# A nanobody against a helical face of Endonuclease V

Endonuclease V is a nuclease that cleaves nucleic acids containing inosine. The target here is a vertebrate form, possibly a single domain of the full protein. The site is built mainly from helices and their adjoining loops, with leucines lying among charged and polar side chains.

Target sequence: EASQMSASPSEELLKQWESEQDRLRQRLLEEDTEAWQRDRNFSGLERVAGVDLSYIKGDHVNACAQLVVLSYPQLEVVYEDSQMVALTAPYLAGFLAFRESSALLERLQRLEHNQPHLLPQVVFVDGNGLLHHREFGLACHLGVLSGLPCVGVAKNLLQVQGVHKGEEHRAQVAALKKAGDSFPLTAASGRVLGKALRSSDNSSKPVYVSVGHKISVDTAVRLTHSCCRYRVPEPIRQ

Starting nanobody: QVQLVESGGGLVQPGRSLRLSCAASGYTYGLGYSAWYRQAPGKQRELVASISLRGDTDYADSVKGRFTISRDNGKNTVYLQMNSLKPEDTAVYYCNVLPLNYWGQGTQVTVSS

Folding the sequences together gives this model.
Amino acid sequence: EASQMSASPSEELLKQWESEQDRLRQRLLEEDTEAWQRDRNFSGLERVAGVDLSYIKGDHVNACAQLVVLSYPQLEVVYEDSQMVALTAPYLAGFLAFRESSALLERLQRLEHNQPHLLPQVVFVDGNGLLHHREFGLACHLGVLSGLPCVGVAKNLLQVQGVHKGEEHRAQVAALKKAGDSFPLTAASGRVLGKALRSSDNSSKPVYVSVGHKISVDTAVRLTHSCCRYRVPEPIRQ
Amino acid sequence: QVQLVESGGGLVQPGRSLRLSCAASGYTYGLGYSAWYRQAPGKQRELVASISLRGDTDYADSVKGRFTISRDNGKNTVYLQMNSLKPEDTAVYYCNVLPLNYWGQGTQVTVSS
């Protein structure tokens, strides 16, 4: 028999997730939507958050989901929530957010229920937004589900079509001279997926900033830089 | 255990209104991202409306301006107000709540003379 013709539950799930990701992508906003985003000093911004999902070494199921809210511009912790969670959805490349977003969304739901006055006005996600094989990473996914502005900040470059660690990339990194310098990460299509940001004078290795939701790439970079005492922005570093 | 129960469907004439409800139990922190889907016979399930954790709403083009999604977290209930119903709106309507990805059993809406 031609076993390649048989449908499987994984194939049905992939089609479902593909369709759902496409629907969520249609709701993505890559522009500034909040008044504080248009201000030079981010006047009106009082709370920024970071979220992270960290697996136990050697464990594909158990992870720590964390949410930290900091005051802005002081960058002092005002709220923490972490919980060990079991991630049982299948791993499918390009669709990790379906596996990972629920635990992070639940942290935000809990915050809104228990201490709504501490809900952040923007969320930094340890991971990518538009800089993603399907141009819809975890920061985009969480942003649309939550309705909050989200920024993806990755410590290493994810290589996607048109964005590679080649001679051109290395030259652009070398041309970053001081904290605040950045260059665009442009897909083969001409679309800017994010920017490489030199966030600290003490480190030549940039962070990679991409839009998640309800923020322009330029605002995301400016905000990320303003949250950095070191290479990694404080909401993610904490 | 989370349970979702849809209600409010029925047979109505074109141009009339229905209000669907989706009541959830087992949620501690209210409803997160919530959505209404529909499936007509022989067709794929399609998104009708969604509401984010913060309350941002979105709608399929075919229902925009006629349907309204809303949520009452005090009652753990999501609603779909359906105005100016058309025969093309005939389907089983389902609610879905994330992050847990739970689905109700569906409620039938039939729009015909």

All structures and changes in binding described here are computed, and none has been checked by experiment. Residues are numbered sequentially along each chain, without an antibody numbering scheme.

In the starting model, the binder's CDR1 lays Y29 against target Q109, R110 and H113, and Y33 against target L24 and L145. In CDR2, L53 and R54 pair their backbones with target L145 and S146, while D56 and D58 form salt bridges with target K214 and R27. CDR3 rests on target S102, L105 and L145, and the framework reaches target R23. Each step modifies the current lead, the best design up to that point.

## CDR1 and the helix bearing target Q109

Step 1. With G32->N in place, the target is predicted to be engaged about as well as by the starting design. The glycine only grazes target Q109, whereas the asparagine hydrogen-bonds to it and lies against target L105. Other contacts appear, but binder L53 loses its own contact with L105, so the changes may offset one another. The substitution is not kept.

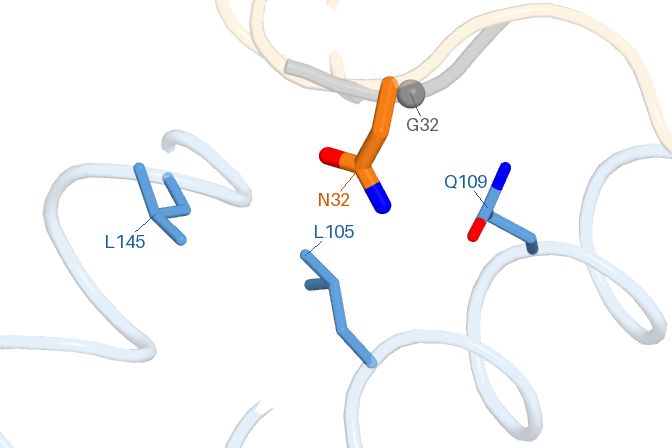
G32->N beside target L105, Q109 and L145, with the old side chain in gray, the new one in orange and target residues in blue. Each close-up shows one of several predicted models, with close polar atoms joined by dashes; the text goes by what most predictions agree on, which may be fewer bonds.

Step 2. After Y29->N, G30->Q and G32->E, the binder is expected to show a large loss in affinity relative to the current lead. Binder N29 scarcely reaches target Q109 and gives up the tyrosine's contacts with target R110 and H113. Binder Q30 finds no steady partner, although E32 settles against target L105 and Q109. Losing the broad aromatic surface is a plausible cause, but the three effects cannot be separated. The lead is unchanged.

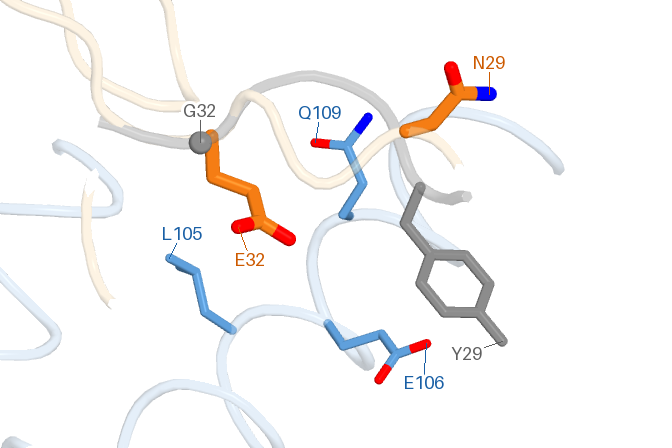
Y29->N and G32->E near target L105, E106 and Q109, with the old binder laid onto the new pose.

## Polar and aromatic contacts across the site

Step 3. The modelled interface with S50->K is far poorer than that of the current lead. The small CDR2 serine hydrogen-bonds to target R27, and a lysine would probably bring both bulk and a like charge up to that arginine. The variant cannot be placed reliably on the target, so this remains an inference. Serine stays.

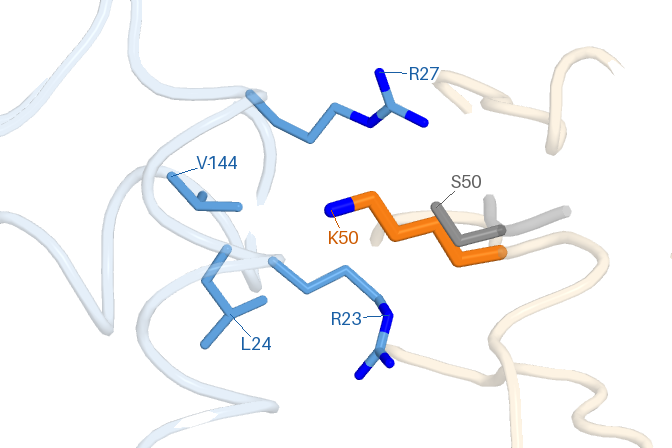
S50->K with target R23, L24, R27 and V144.

Step 4. With Y29->D, G32->D and N101->E, the target is predicted to be held far more weakly than by the current lead. The pose shifts. Binder D29 makes a backbone hydrogen bond to target Q109, but replaces the ring's packing with a negative charge close to target E106. Binder D32 touches target L105 and Q109, and binder E101 only brushes target A89. The set is dropped. Like step 2, it both removes Y29 and adds acid near an acidic helix, and either could contribute.

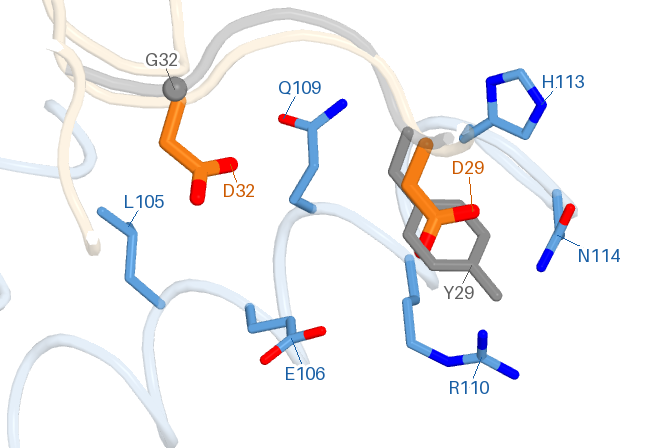
Y29->D and G32->D along target L105, E106, Q109, R110 and H113.

Step 5. D56->N brings a predicted loss in affinity relative to the current lead. The amide still hydrogen-bonds to target K214, but the salt bridge is gone, and binder Y33 loses contact with target L24. Because aspartate and asparagine are nearly the same shape, the comparison suggests that the charge itself is useful. D56 is retained.

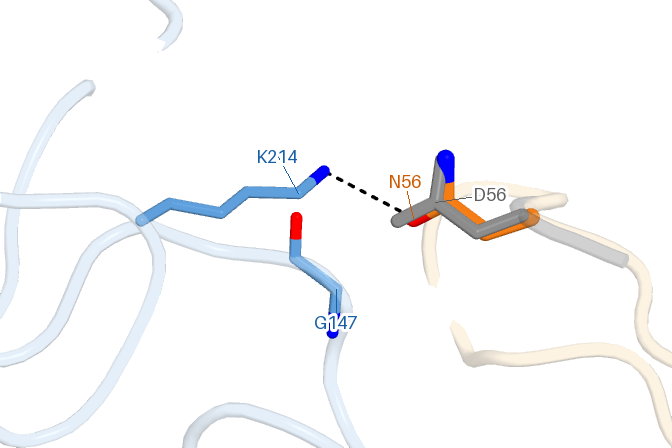
D56->N beside target G147 and K214.

Step 6. For Y33->I, the computed interface is much worse than the current lead's. The tyrosine lies across target L24 and L145, and a shorter, branched side chain may be unable to cover that surface despite being hydrophobic. No dependable pose is available to show this. Y33 stays.

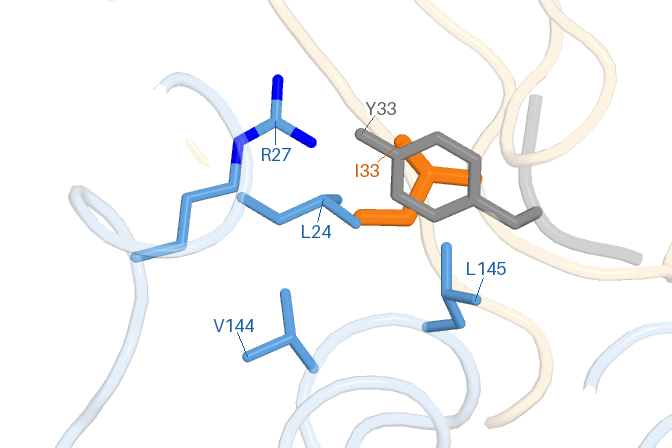
Y33->I with target L24, R27, V144 and L145.

## CDR3 and the neighbouring loops

Step 7. With L100->G in place, the target is predicted to be engaged better than by the current lead. The leucine has no lasting contact with the target, while the glycine hydrogen-bonds through its backbone to target S102. Glycine allows backbone angles that other residues disfavor, which may let CDR3 settle against the helix. This design becomes the lead.

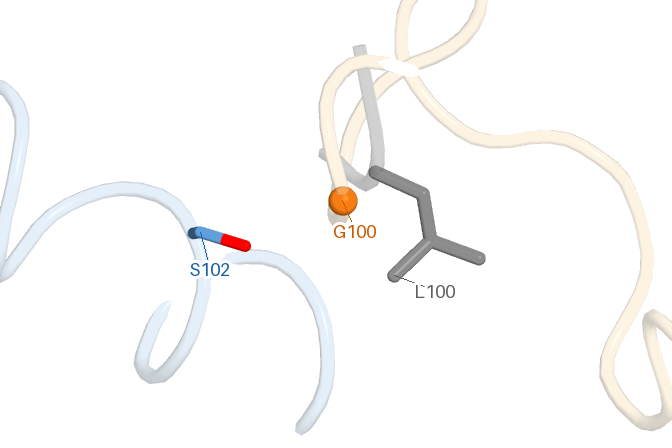
L100->G next to target S102.

Step 8. After L31->N, D58->E and P99->F, the binder is expected to gain affinity over the current lead. The pose shifts. Binder P99 lay along target S102, L105, E106 and Q109, whereas F99 reaches target L24, F98 and L145, a hydrophobic cluster well suited to an aromatic ring. The longer binder E58 touches both target R23 and R27, with its salt bridge now to R23. Binder N31 only skims target Q109 and E112, and framework Y37 picks up target E20 and R23. No one substitution can be given the credit, and all three are carried forward.

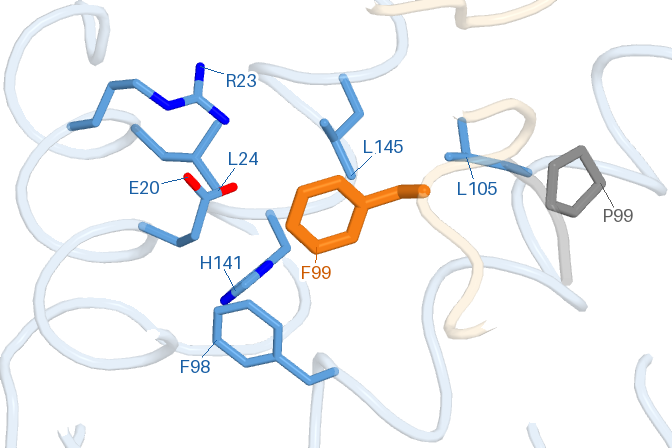
P99->F among target L24, F98, L105, H141 and L145, with the old binder laid onto the new pose.

Step 9. The interface predicted for G32->I, L53->F and F99->N is far worse than that of the current lead. Binder I32 rests on target Q109, and binder F53 adds target L119 and L148 to the leucine's contacts. Binder N99 hydrogen-bonds to target H141 and still touches L145, but leaves target L24 and F98. A polar amide in that hydrophobic cluster may be the main cost, although the added bulk at 32 or 53 could also matter. None is kept.

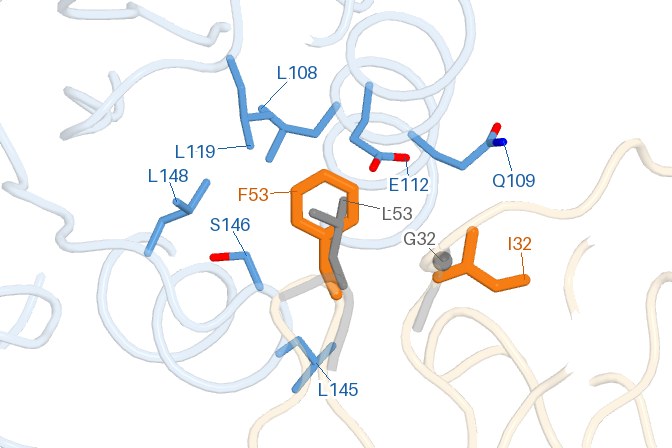
L53->F and G32->I with target L108, Q109, E112, L119 and L148.

## CDR2 and the surrounding contacts

Step 10. With S52->N, the target is predicted to be bound more tightly than by the current lead. The serine simply touches target S146. The asparagine lies against target L145 and S146 and hydrogen-bonds to the backbone of target V144. Helix ends often expose carbonyl groups, and satisfying one may outweigh the backbone bond that binder L53 loses with target L145. N52 joins the lead.

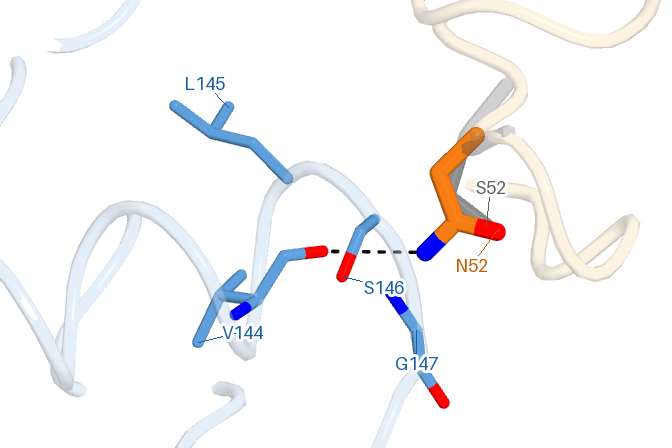
S52->N against target V144, L145, S146 and G147.

Step 11. After Y27->R, Y33->F and Y102->W, predicted affinity is about level with the current lead's. Binder R27 gains a salt bridge to target E106, binder F33 keeps the contact with target L145, and binder W102 leans on target S102 where the tyrosine made a hydrogen bond. Hydrogen bonds from binder N31, Y37 and L53 are lost, perhaps cancelling the new ion pair. The lead stands.

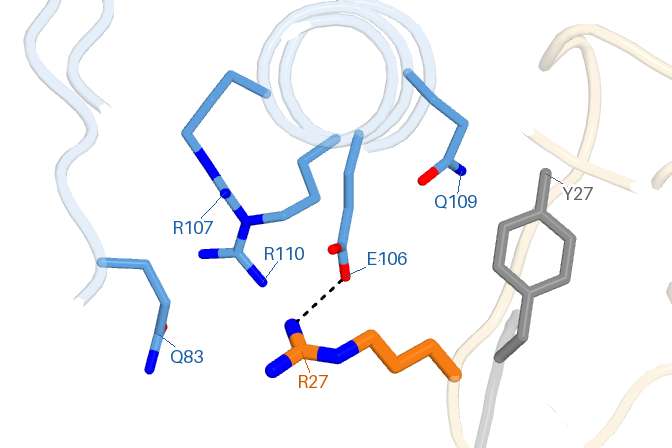
Y27->R near target E106, R107, Q109 and R110.

Step 12. The computed interface for N52->R falls far below that of the current lead. The asparagine fits closely against target V144, L145 and S146, and arginine is probably too long for that space, though the model gives no trustworthy placement. N52 stays.

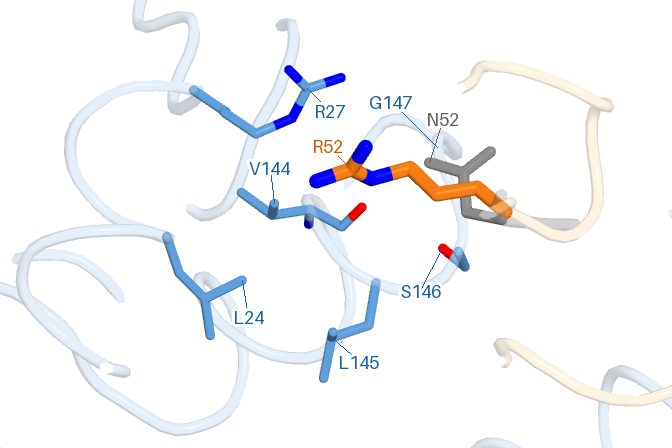
N52->R near target R27, V144, L145 and S146, with the variant laid onto the earlier design's pose.

Step 13. With D56->Y, L98->P and F99->L, the target is predicted to be engaged far less well than by the current lead. The set removes the salt bridge to target K214 and the ring that meets target L24, F98 and L145. It also puts a rigid proline where binder L98 makes a backbone hydrogen bond to target S102. Any of these could be costly, and the variant's pose is too uncertain to tell. All are discarded.

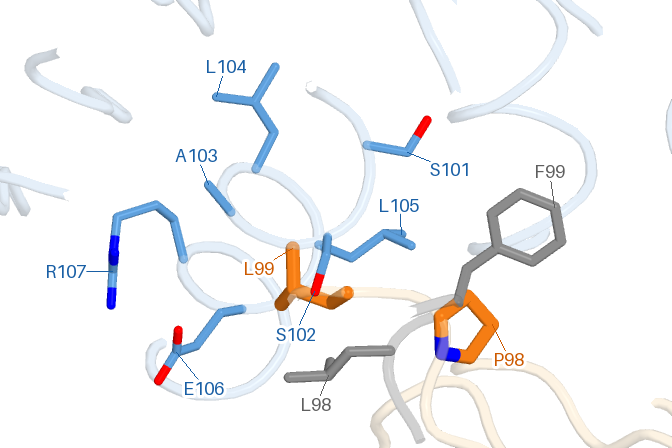
F99->L and L98->P beside target S102, L105 and E106, with the variant laid onto the earlier design's pose.

Step 14. After Y102->R, the binder is expected to roughly match the current lead in affinity. The tyrosine's hydrogen bond to target S102 disappears and the arginine finds no stable partner, which suggests that this bond contributes little. The lead keeps Y102.

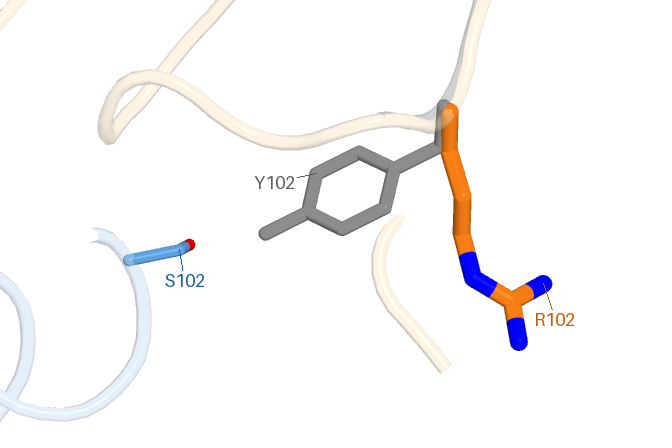
Y102->R beside target S102.

Step 15. The modelled interface with N52->Q is much poorer than the current lead's. The amide now bonds to the backbone of target G147 instead of V144 and no longer touches target L145. Binder T28 and Y37 also lose hydrogen bonds to target Q109 and R23. One extra methylene appears enough to put the same chemical group out of register. The substitution is not kept.

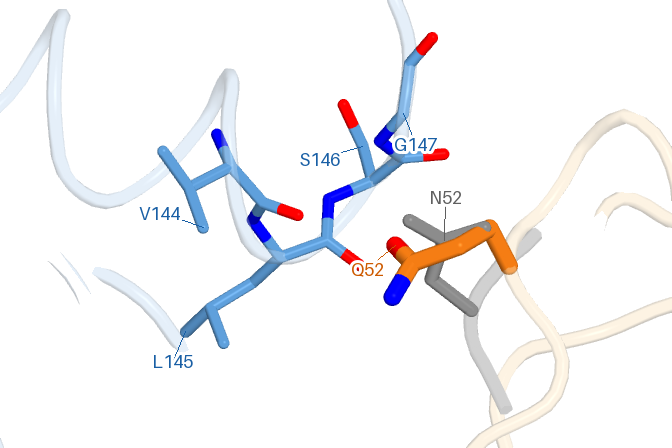
N52->Q against target V144, L145, S146 and G147.

## The interface as a whole

The best design is the lead from step 10, which carries L31->N, S52->N, D58->E, P99->F and L100->G. Its pose is modelled with confidence, and it is predicted to bind far better than the starting nanobody.

Final sequence: QVQLVESGGGLVQPGRSLRLSCAASGYTYGNGYSAWYRQAPGKQRELVASINLRGDTEYADSVKGRFTISRDNGKNTVYLQMNSLKPEDTAVYYCNVLFGNYWGQGTQVTVSS

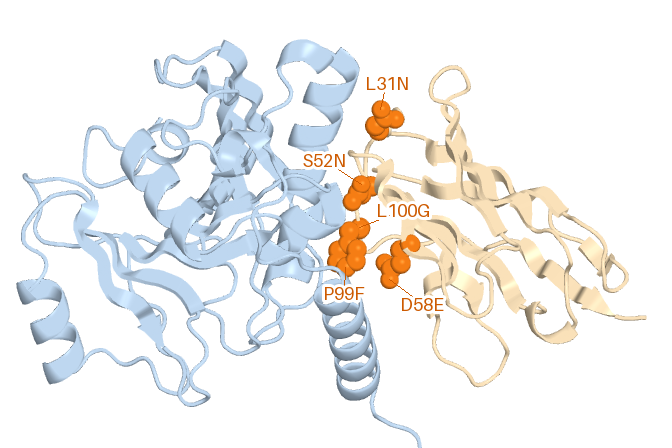
The final complex, with the target in pale blue, the binder in pale orange and side chains that differ from the start as orange spheres.

The predictions favor aromatic cover for the hydrophobic patch of target L24, F98 and L145. Binder position 33 does well with tyrosine and appears to accept phenylalanine. F99 reaches across the patch, although its contribution is never isolated. Binder leucines 53 and 98 extend the packing along the helix bearing target L105 and L108.

Around this patch, the predictions favor closely fitted polar contacts: asparagine at binder 52 for the backbone of target V144, serine rather than lysine at binder 50, and glycine at binder 100. Acidic side chains suit the basic parts of the site, with binder D56 meeting target K214 and binder E58 bridging target R23 and R27 in the final model. Binder 102 is comparatively permissive.

The predictions disfavor long side chains at binder 52, isoleucine at 33 and loss of the charge at 56. Less certainly, they disfavor giving up the ring at 99, or removing Y29 while adding acids to CDR1. A new hydrogen bond or salt bridge is no assurance of a predicted gain here, because it often comes at the expense of contacts elsewhere.